# Tuning a minibinder against a bacterial antitoxin

Target, a bacterial antitoxin (possibly one domain of it): MDNRIEANPDICHGQPCIKGTRIMVYIIIELLESGLTPDDIVKDYYPQITKDDIKQCLHYAASLIKDQEYIPFEEATQH

Starting minibinder, 73 residues: SAARDEREFKALTPKAVRVVRKLEAKGAGKDLIQQAKNVIAEHAGLKSDSMVGRPLRKLESLHDQLKAELAAQ

Here is the predicted structure of the unmutated complex.
């Protein structure tokens, strides 16, 4: 599976996007959150990408969360 | 600036989509909806931030029209 996510400073200002497009990963996540299926997104909004591109957006987002250290609730309230 | 236009387009896209979905649920605004989807798809393929200003102005106008259509429902 080719890596389809990149951070091109000329296109996405260093934010993760689907390669060759201006479609940011976070936009895909928000569209899915709103209730759109991958088929809806490709059919209705972004015919230039594939369902595999959308899956890679999800994988990228999950990897970011997985790589971050957990911040316990008690730490957020300590001063 | 071109970088500001890109940031604004990206911020506007999910807002416009939310209005589109509300109109779709009501079966209204089909022509405005298709125009908004076309502009969103056009933006995705642009090769430079300098090309974003015109699509941004179109999406801003369409977003206003979509909101007005929703309010008329």
């Amino acid at each position: 599976m080719d890596n389809r996510i990149e951070a091109n400073p000329d296109i996405c200002h260093g934010q993760p996007c689907i390669k060759g497009t201006r479609i940011m990963v976070y936009i895909i996540i928000e569209l899915l959150e709103s209730g759109l299926t991958p088929d809806d997104i490709v059919k209705d909004y972004y015919p230039q990408i594939t369902k595999d591109d959308i899956k890679q957006c999800l994988h990228y987002a999950a990897s970011l969360i997985k790589d971050q250290e957990y911040i316990p609730f008690e730490e957020a309230t300590q001063h | 600036s071109a970088a500001r236009d890109e940031r604004e387009f990206k911020a506007l896209t999910p807002k416009a989509v939310r209005v589109v979905r509300k109109l779709e649920a009501k079966g209204a605004g089909k022509d405005l909806i298709q125009q908004a989807k076309n502009v969103i798809a056009e933006h995705a393929g642009l090769k430079s931030d300098s090309m974003v200003g015109r699509p941004l102005r179109k999406l801003e106008s369409l977003h206003d029209q979509l909101k007005a259509e929703l309010a008329a429902q």

The site includes a hydrophobic patch formed by target I23, M24, I27, L31, Y45 and Y46, along with the charged target residues R22 and D44. Binder helices 1 and 2 supply most of the contacts, while the following loop and helix 3 reach target R22. All structures and effects on binding described here come from a computer model's assessment of the interface, and none is measured.

Each mutant is compared with the reference, the best design so far. Residues belong to the binder unless marked as the target's.

## L46D

What happens when aspartate replaces leucine in the loop after helix 2?

Result: Predicted binding is essentially unchanged, and the reference stays. Position 46 hydrogen-bonds to target R22 through its backbone with either residue, which may explain the tolerance. Elsewhere, K10 gains a hydrogen bond to the backbone of target R22, and D49 loses one to target H13.

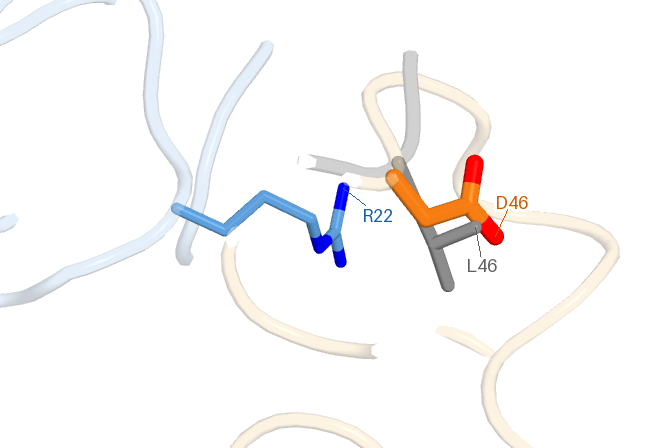
L46D beside target R22, with the old side chain in gray, the new one in orange and the target in blue. Here and below, any dashes link polar atoms that lie close in one sampled model; a bond that most other predictions lack is treated as absent in the text.

## P14V and A44I

How do branched side chains fare at these positions in helices 1 and 2?

Result: The mutant scores below the reference and is dropped. In the reference, P14 rests against target I27 and E30, while A44 fits against target I23 and Y46 and shares a backbone hydrogen bond with target R22. The mutant cannot be placed reliably. Isoleucine may crowd that close approach, but neither substitution is tested alone.

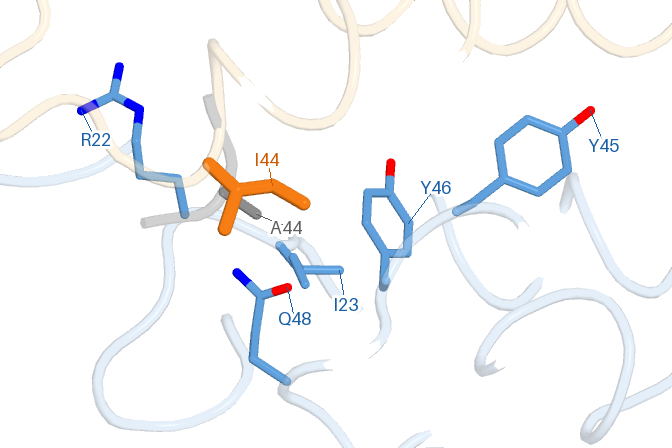
A44I among target R22, I23, Y45, Y46 and Q48.

## A41S and S48T

What comes of adding a hydroxyl in helix 2 and a methyl group in the loop?

Result: Predicted binding is improved, and this mutant becomes the reference. S41 keeps alanine's backbone hydrogen bond to target Q48 and adds side-chain bonds to target Q48 and the backbone of target Y45. Position 48 goes from grazing target R22 to bonding it through the binder's backbone. The added hydrogen bonds plausibly help, though either substitution could be responsible.

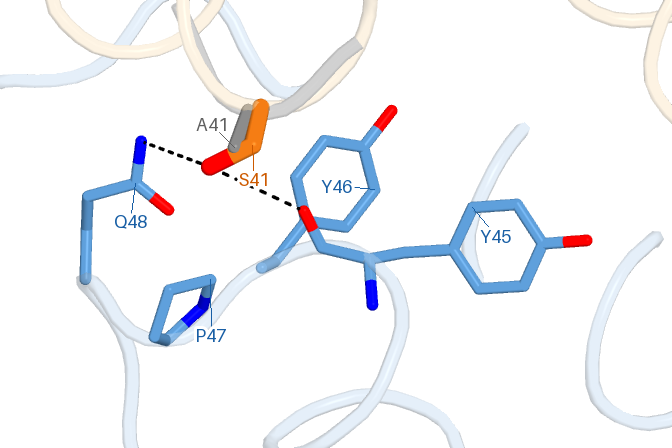
A41S with target Y45, Y46, P47 and Q48.

## K37Y

How does the design respond to tyrosine in place of a helix 2 lysine?

Result: The modelled interaction gets much weaker, so K37 stays. The lysine lies along target D44 and Y45 and forms a salt bridge with that aspartate. No dependable binding arrangement emerges for the mutant. Tyrosine has no positive charge, so loss of the salt bridge is a likely cause.

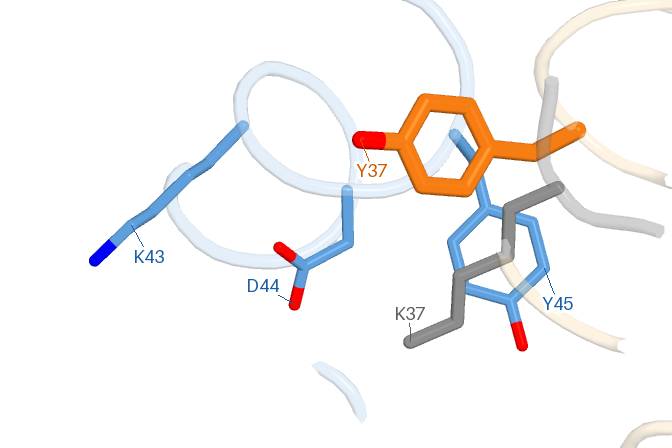
K37Y near target K43, D44 and Y45.

## K10Q

What if a lysine in helix 1 becomes a neutral glutamine?

Result: The substitution is predicted to strengthen binding greatly and is carried forward. Both residues touch target M24 and hydrogen-bond to target Y26 through their own backbone. The side-chain hydrogen bond, however, moves from the backbone of target C12 to that of target R22. Glutamine may suit this spot because it offers a bond without bringing positive charge near the target's arginine.

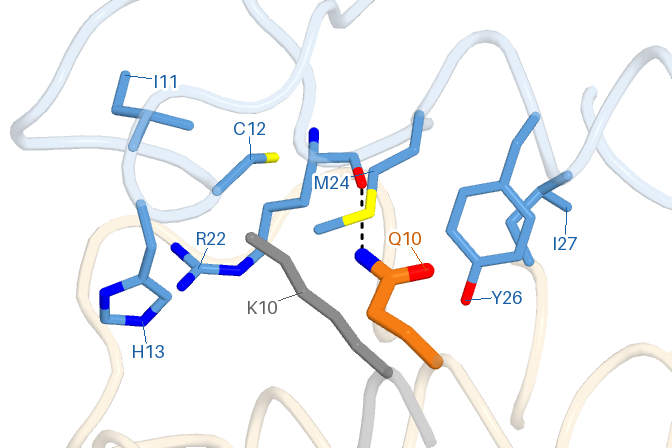
K10Q with target I11, C12, H13, R22, M24, Y26 and I27.

## A16V

Does a larger side chain at position 16 in helix 1 matter?

Result: The mutant scores about level with the reference and is not kept. Neither alanine nor valine makes lasting contact with the target, so the extra bulk probably has nothing to engage.

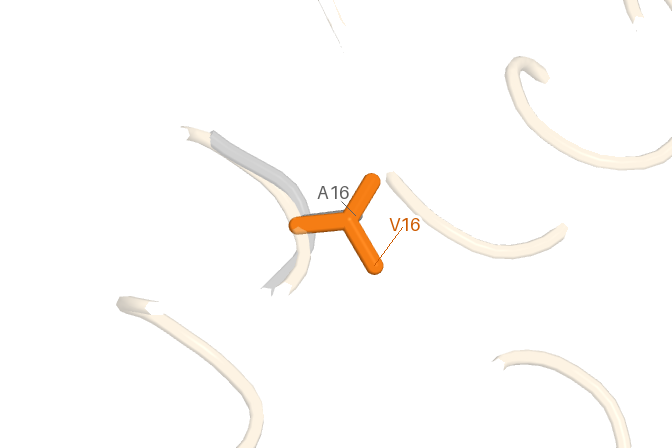
A16V, with no target residue close enough to be drawn.

## V20I

What does lengthening this helix 1 valine by one carbon do?

Result: Predicted binding is about the same, and the reference keeps V20. Both side chains only brush target Y45, so the added carbon appears to bury little new surface.

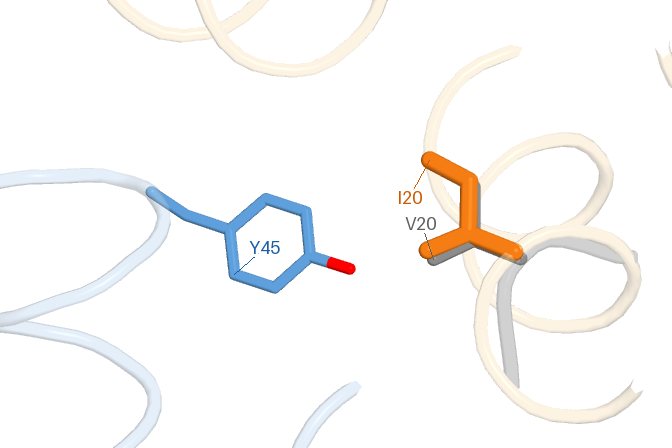
V20I next to target Y45.

## T13F and K37P

How does a phenylalanine in helix 1 combine with a proline in helix 2?

Result: The pair is strongly disfavored by the calculation and is discarded. In the reference, T13 contacts target I27 and K37 pairs with target D44, but the mutant's position on the target is uncertain. Proline removes the charge and can distort a helix, which could account for the loss whatever the phenylalanine does.

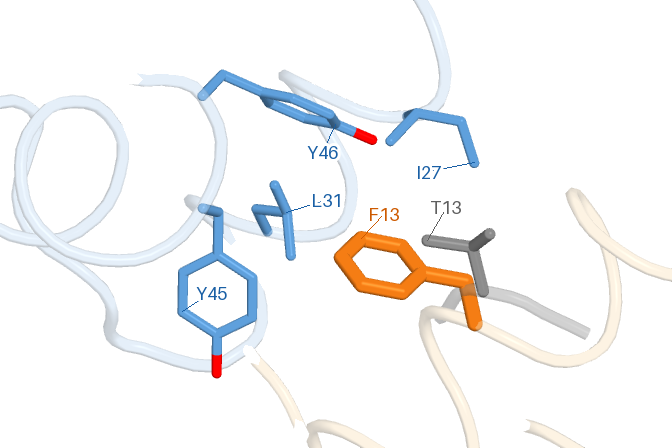
T13F with target I27, L31, Y45 and Y46.

## V17D

What follows when aspartate replaces valine at position 17 in helix 1?

Result: Predicted binding is sharply reduced, and V17 is retained. Valine sits against target L31 and Y45. Aspartate keeps those neighbors and even adds hydrogen bonds to target S34 and Y45, while P14 loses contact with target I27. The new bonds probably cannot repay the cost of stripping water from a charge in a hydrophobic patch.

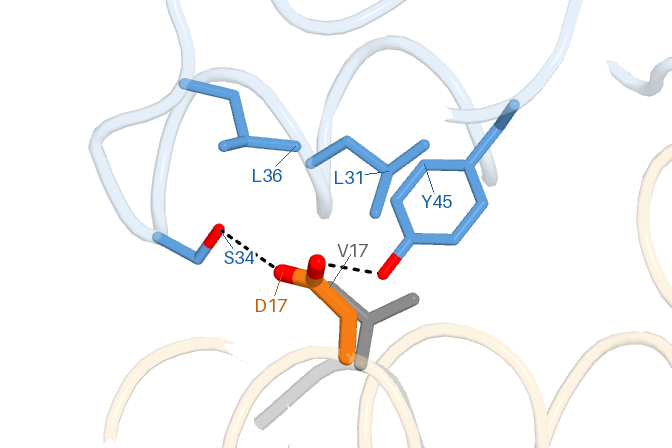
V17D among target L31, S34, L36 and Y45.

## D49W

How does tryptophan compare with aspartate in helix 3?

Result: It scores far below the reference, which stays. D49 forms a salt bridge with target R22 and a hydrogen bond to target H13. Tryptophan instead lies against target D10 and I11 and bonds to the backbone of target D10. The cost may come from accommodating the large ring, from giving up the polar contacts, or from both.

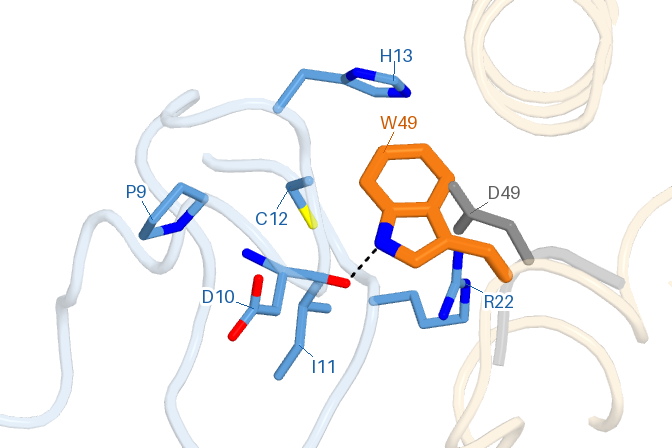
D49W with target P9, D10, I11, C12, H13 and R22.

## R21T, A44L, K47Y and T48D

What is the effect of changing helix 1, helix 2 and the loop together?

Result: The modelled interaction becomes far weaker, and none of the substitutions is kept. R21 bonds to the backbone of target S34 and lies over target G35 and L36, a region that threonine hardly reaches. L44 still touches target I23 and Y46 and adds target Q48, but loses the backbone bond to target R22. Nearby, S41 loses its bond to target Y45. Positions 47 and 48 have little contact before or after, so lost reach at 21 and crowding at 44 are the likelier causes.

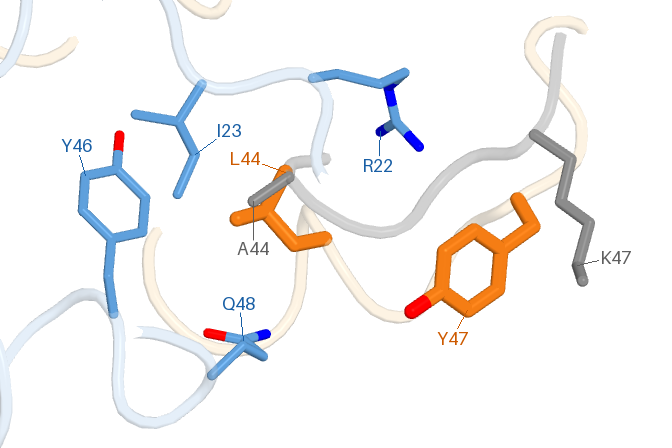
A44L and K47Y with target R22, I23, Y46 and Q48.

## E6D, K37Y, S41L and K47A

What if a shorter acid in helix 1 accompanies tyrosine and leucine in helix 2 and alanine in the loop?

Result: Predicted binding falls steeply, so the reference stands. The model finds no trustworthy placement for this mutant. The substitutions put at risk the salt bridges from E6 to target R22 and from K37 to target D44, and remove the S41 hydroxyl. K37Y alone is already very costly, so the others cannot be judged.

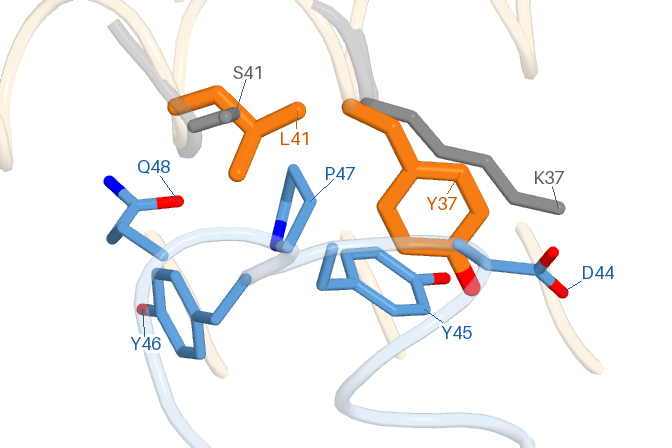
S41L and K37Y laid onto the earlier design's pose, with target D44, Y45, Y46, P47 and Q48.

## T13I, V20I, L46A and P55L

How does the design fare with two isoleucines in helix 1, alanine in the loop and leucine in helix 3?

Result: The mutant scores above the reference and replaces it. I13 touches target I27 as threonine did, plausibly as a better hydrophobic match. I20 still only skims target Y45, and A46 keeps the backbone bond to target R22. L55 has no persistent target contact, though removing proline may steady helix 3. No single substitution can be credited.

V52 now meets target R22, while D49 loses its links to target H13 and R22. Those links therefore seem dispensable here, which suggests that the ring itself contributes to the D49W penalty.

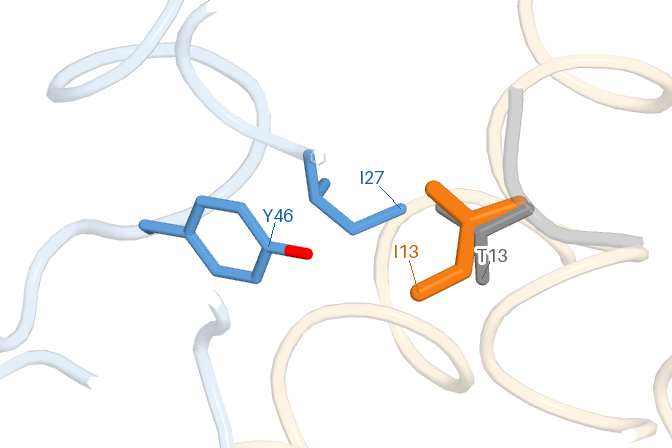
T13I beside target I27 and Y46.

## I13R, R21F, K37Y and K47D

What happens when charges and aromatic rings are redistributed across helices 1 and 2 and the loop?

Result: The calculation heavily disfavors the combination, and it is set aside. The mutant has no well-defined bound arrangement, so only the old contacts offer clues. Arginine would bring charge beside target I27, and phenylalanine cannot reproduce the R21 hydrogen bond to target S34. K37Y could also explain the loss by itself.

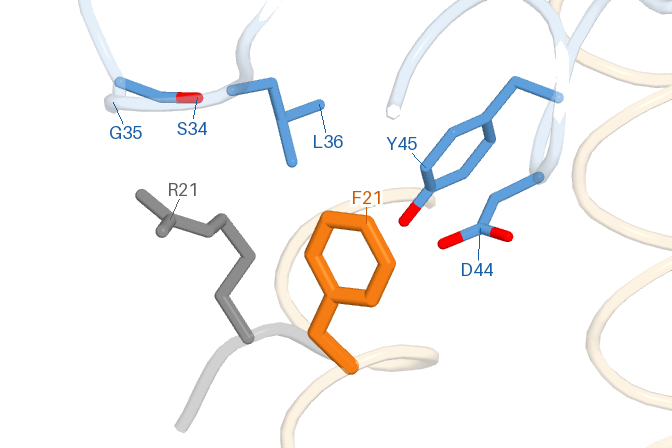
R21F laid onto the earlier design's pose, with target S34, G35, L36, D44 and Y45.

## A3Y and E6L

What do tyrosine and leucine do near the start of helix 1?

Result: Together they are predicted to weaken binding greatly, and neither is adopted. Position 3 touches target H13 with either side chain. L6 contacts target M24, giving up glutamate's contact with target H13 and its salt bridge to target R22. H43 also moves from target R22 to target Y46. Losing the E6 bridge is a plausible cause, even though D49 regains its own bridge to that arginine.

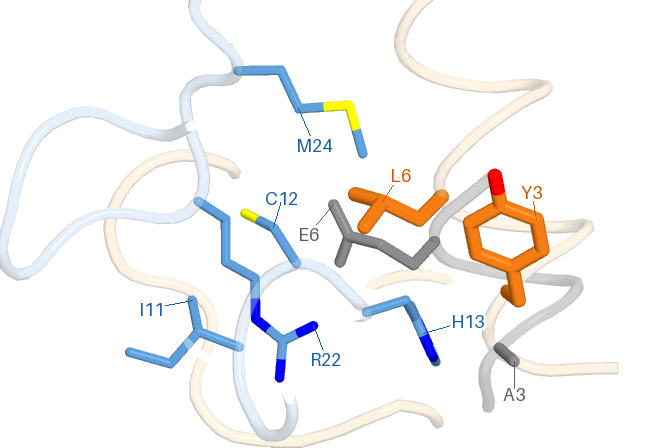
E6L and A3Y with target I11, C12, H13, R22 and M24.

## A3L and H43D

How does leucine in helix 1 pair with aspartate in helix 2?

Result: This mutant scores far lower, leaving the reference in place. L3 preserves the contact with target H13. H43 lies against target R22, whereas D43 scarcely reaches it, and Q10 and V52 lose their contacts with that arginine too. Disturbed packing around target R22 may be the problem, and an acid placed nearby evidently need not form a salt bridge.

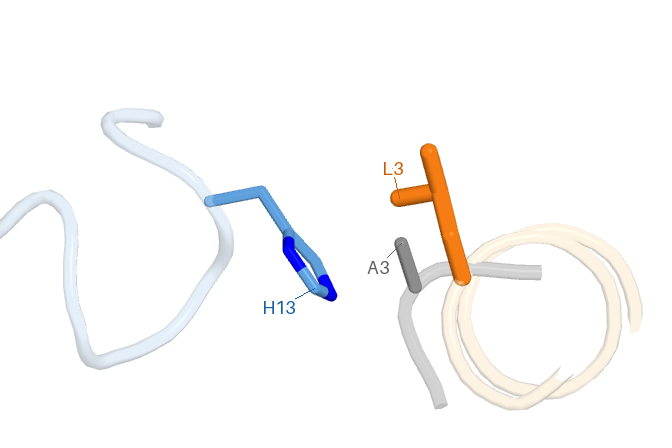
A3L next to target H13.

## E6L and K37E

What comes of removing a charge in helix 1 and reversing one in helix 2?

Result: Predicted binding is greatly reduced, and the mutant is dropped. L6 again trades the salt bridge with target R22 for contact with target M24. E37 still lies along target D44 and Y45, but now sets one negative charge beside another. Since that packing survives, poorer charge pairing at either position or both is the likely explanation.

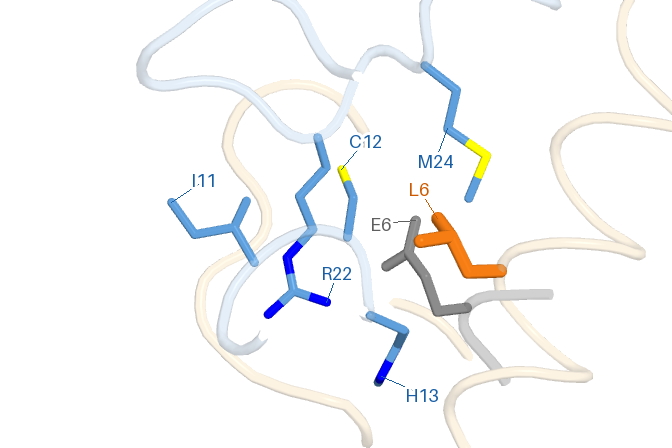
E6L among target I11, C12, H13, R22 and M24.

## K37W and I40K

What if helix 2 carries tryptophan at 37 and lysine at 40?

Result: The modelled interaction gets much weaker, and the reference is retained. W37 makes only glancing contact with target D44 and no salt bridge. I40 nestles against target Y45 and Y46, whereas K40 keeps the latter contact and bonds to the backbone of the former. The whole binder shifts, separating I13 and P14 from target I27, and V17 from target L31. The substitutions thus seem to disturb hydrophobic packing well beyond their own helix.

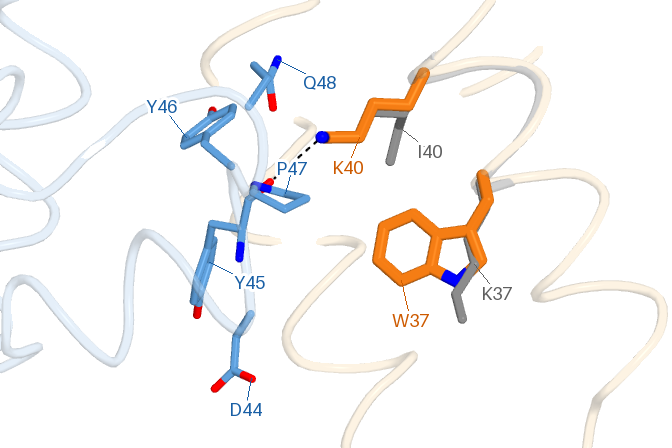
I40K and K37W with target D44, Y45, Y46, P47 and Q48, the old binder laid onto the new pose.

## E6L and I20R

How does helix 1 respond to losing an acid and gaining an arginine?

Result: The pair is strongly disfavored by the calculation and is not kept. In the reference, E6 pairs with target R22 and I20 lies just within reach of target Y45. The mutant's placement is too uncertain for its contacts to explain the result. The loss matches the other mutants containing E6L, but the share due to I20R is unknown.

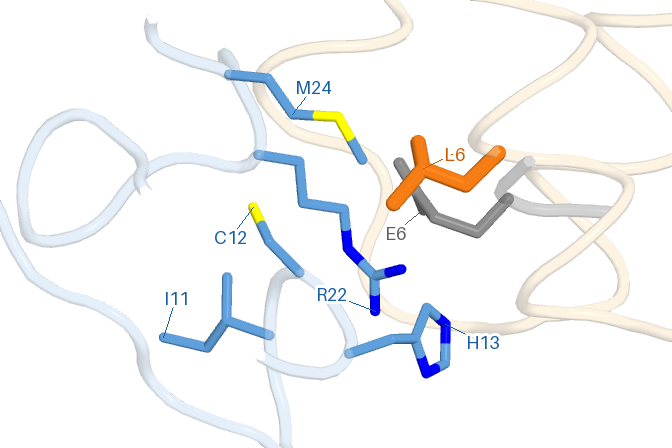
E6L with target I11, C12, H13, R22 and M24.

## The final design

The best design comes from the T13I, V20I, L46A and P55L mutant, and also carries A41S, S48T and K10Q. Its predicted binding is far stronger than that of the starting design, and its interface is modelled with confidence.

Final sequence: SAARDEREFQALIPKAVRVIRKLEAKGAGKDLIQQAKNVISEHAGAKTDSMVGRLLRKLESLHDQLKAELAAQ

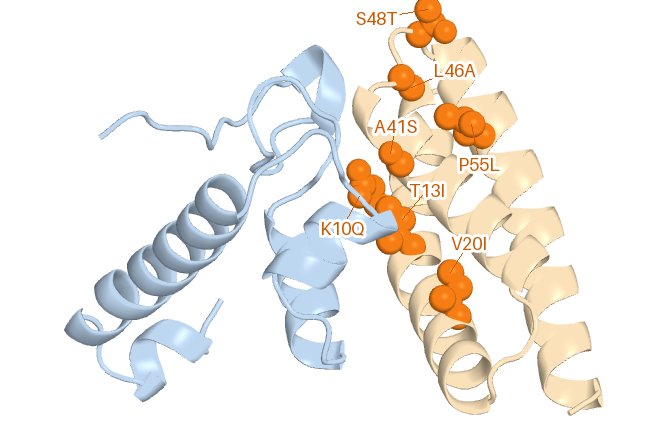
The final complex, with the target in pale blue, the binder in pale orange and side chains that differ from the start as orange spheres.

## What this target wants from a binder

The predictions favor a hydrophobic center, with I13, P14 and V17 covering target I27 and L31, and I40 against target Y45 and Y46. A small residue at 44 appears to let the backbone approach target R22.

Around that center, they favor matched polar groups: lysine at 37 for target D44, neutral glutamine at 10 for the backbone of target R22, and probably glutamate at 6 for that arginine's side chain. Serine at 41 for target Y45 and Q48, arginine at 21 for target S34 and histidine at 43 against target R22 also look useful, although their evidence, like that for E6, comes from combined substitutions.

The calculation tolerates the changes A16V, V20I and L46D, where side chains hardly engage the target. It argues against an acid at 17, tryptophan at 49, loss of the positive charge at 37 and, less certainly, bulk at 44 or leucine at 6.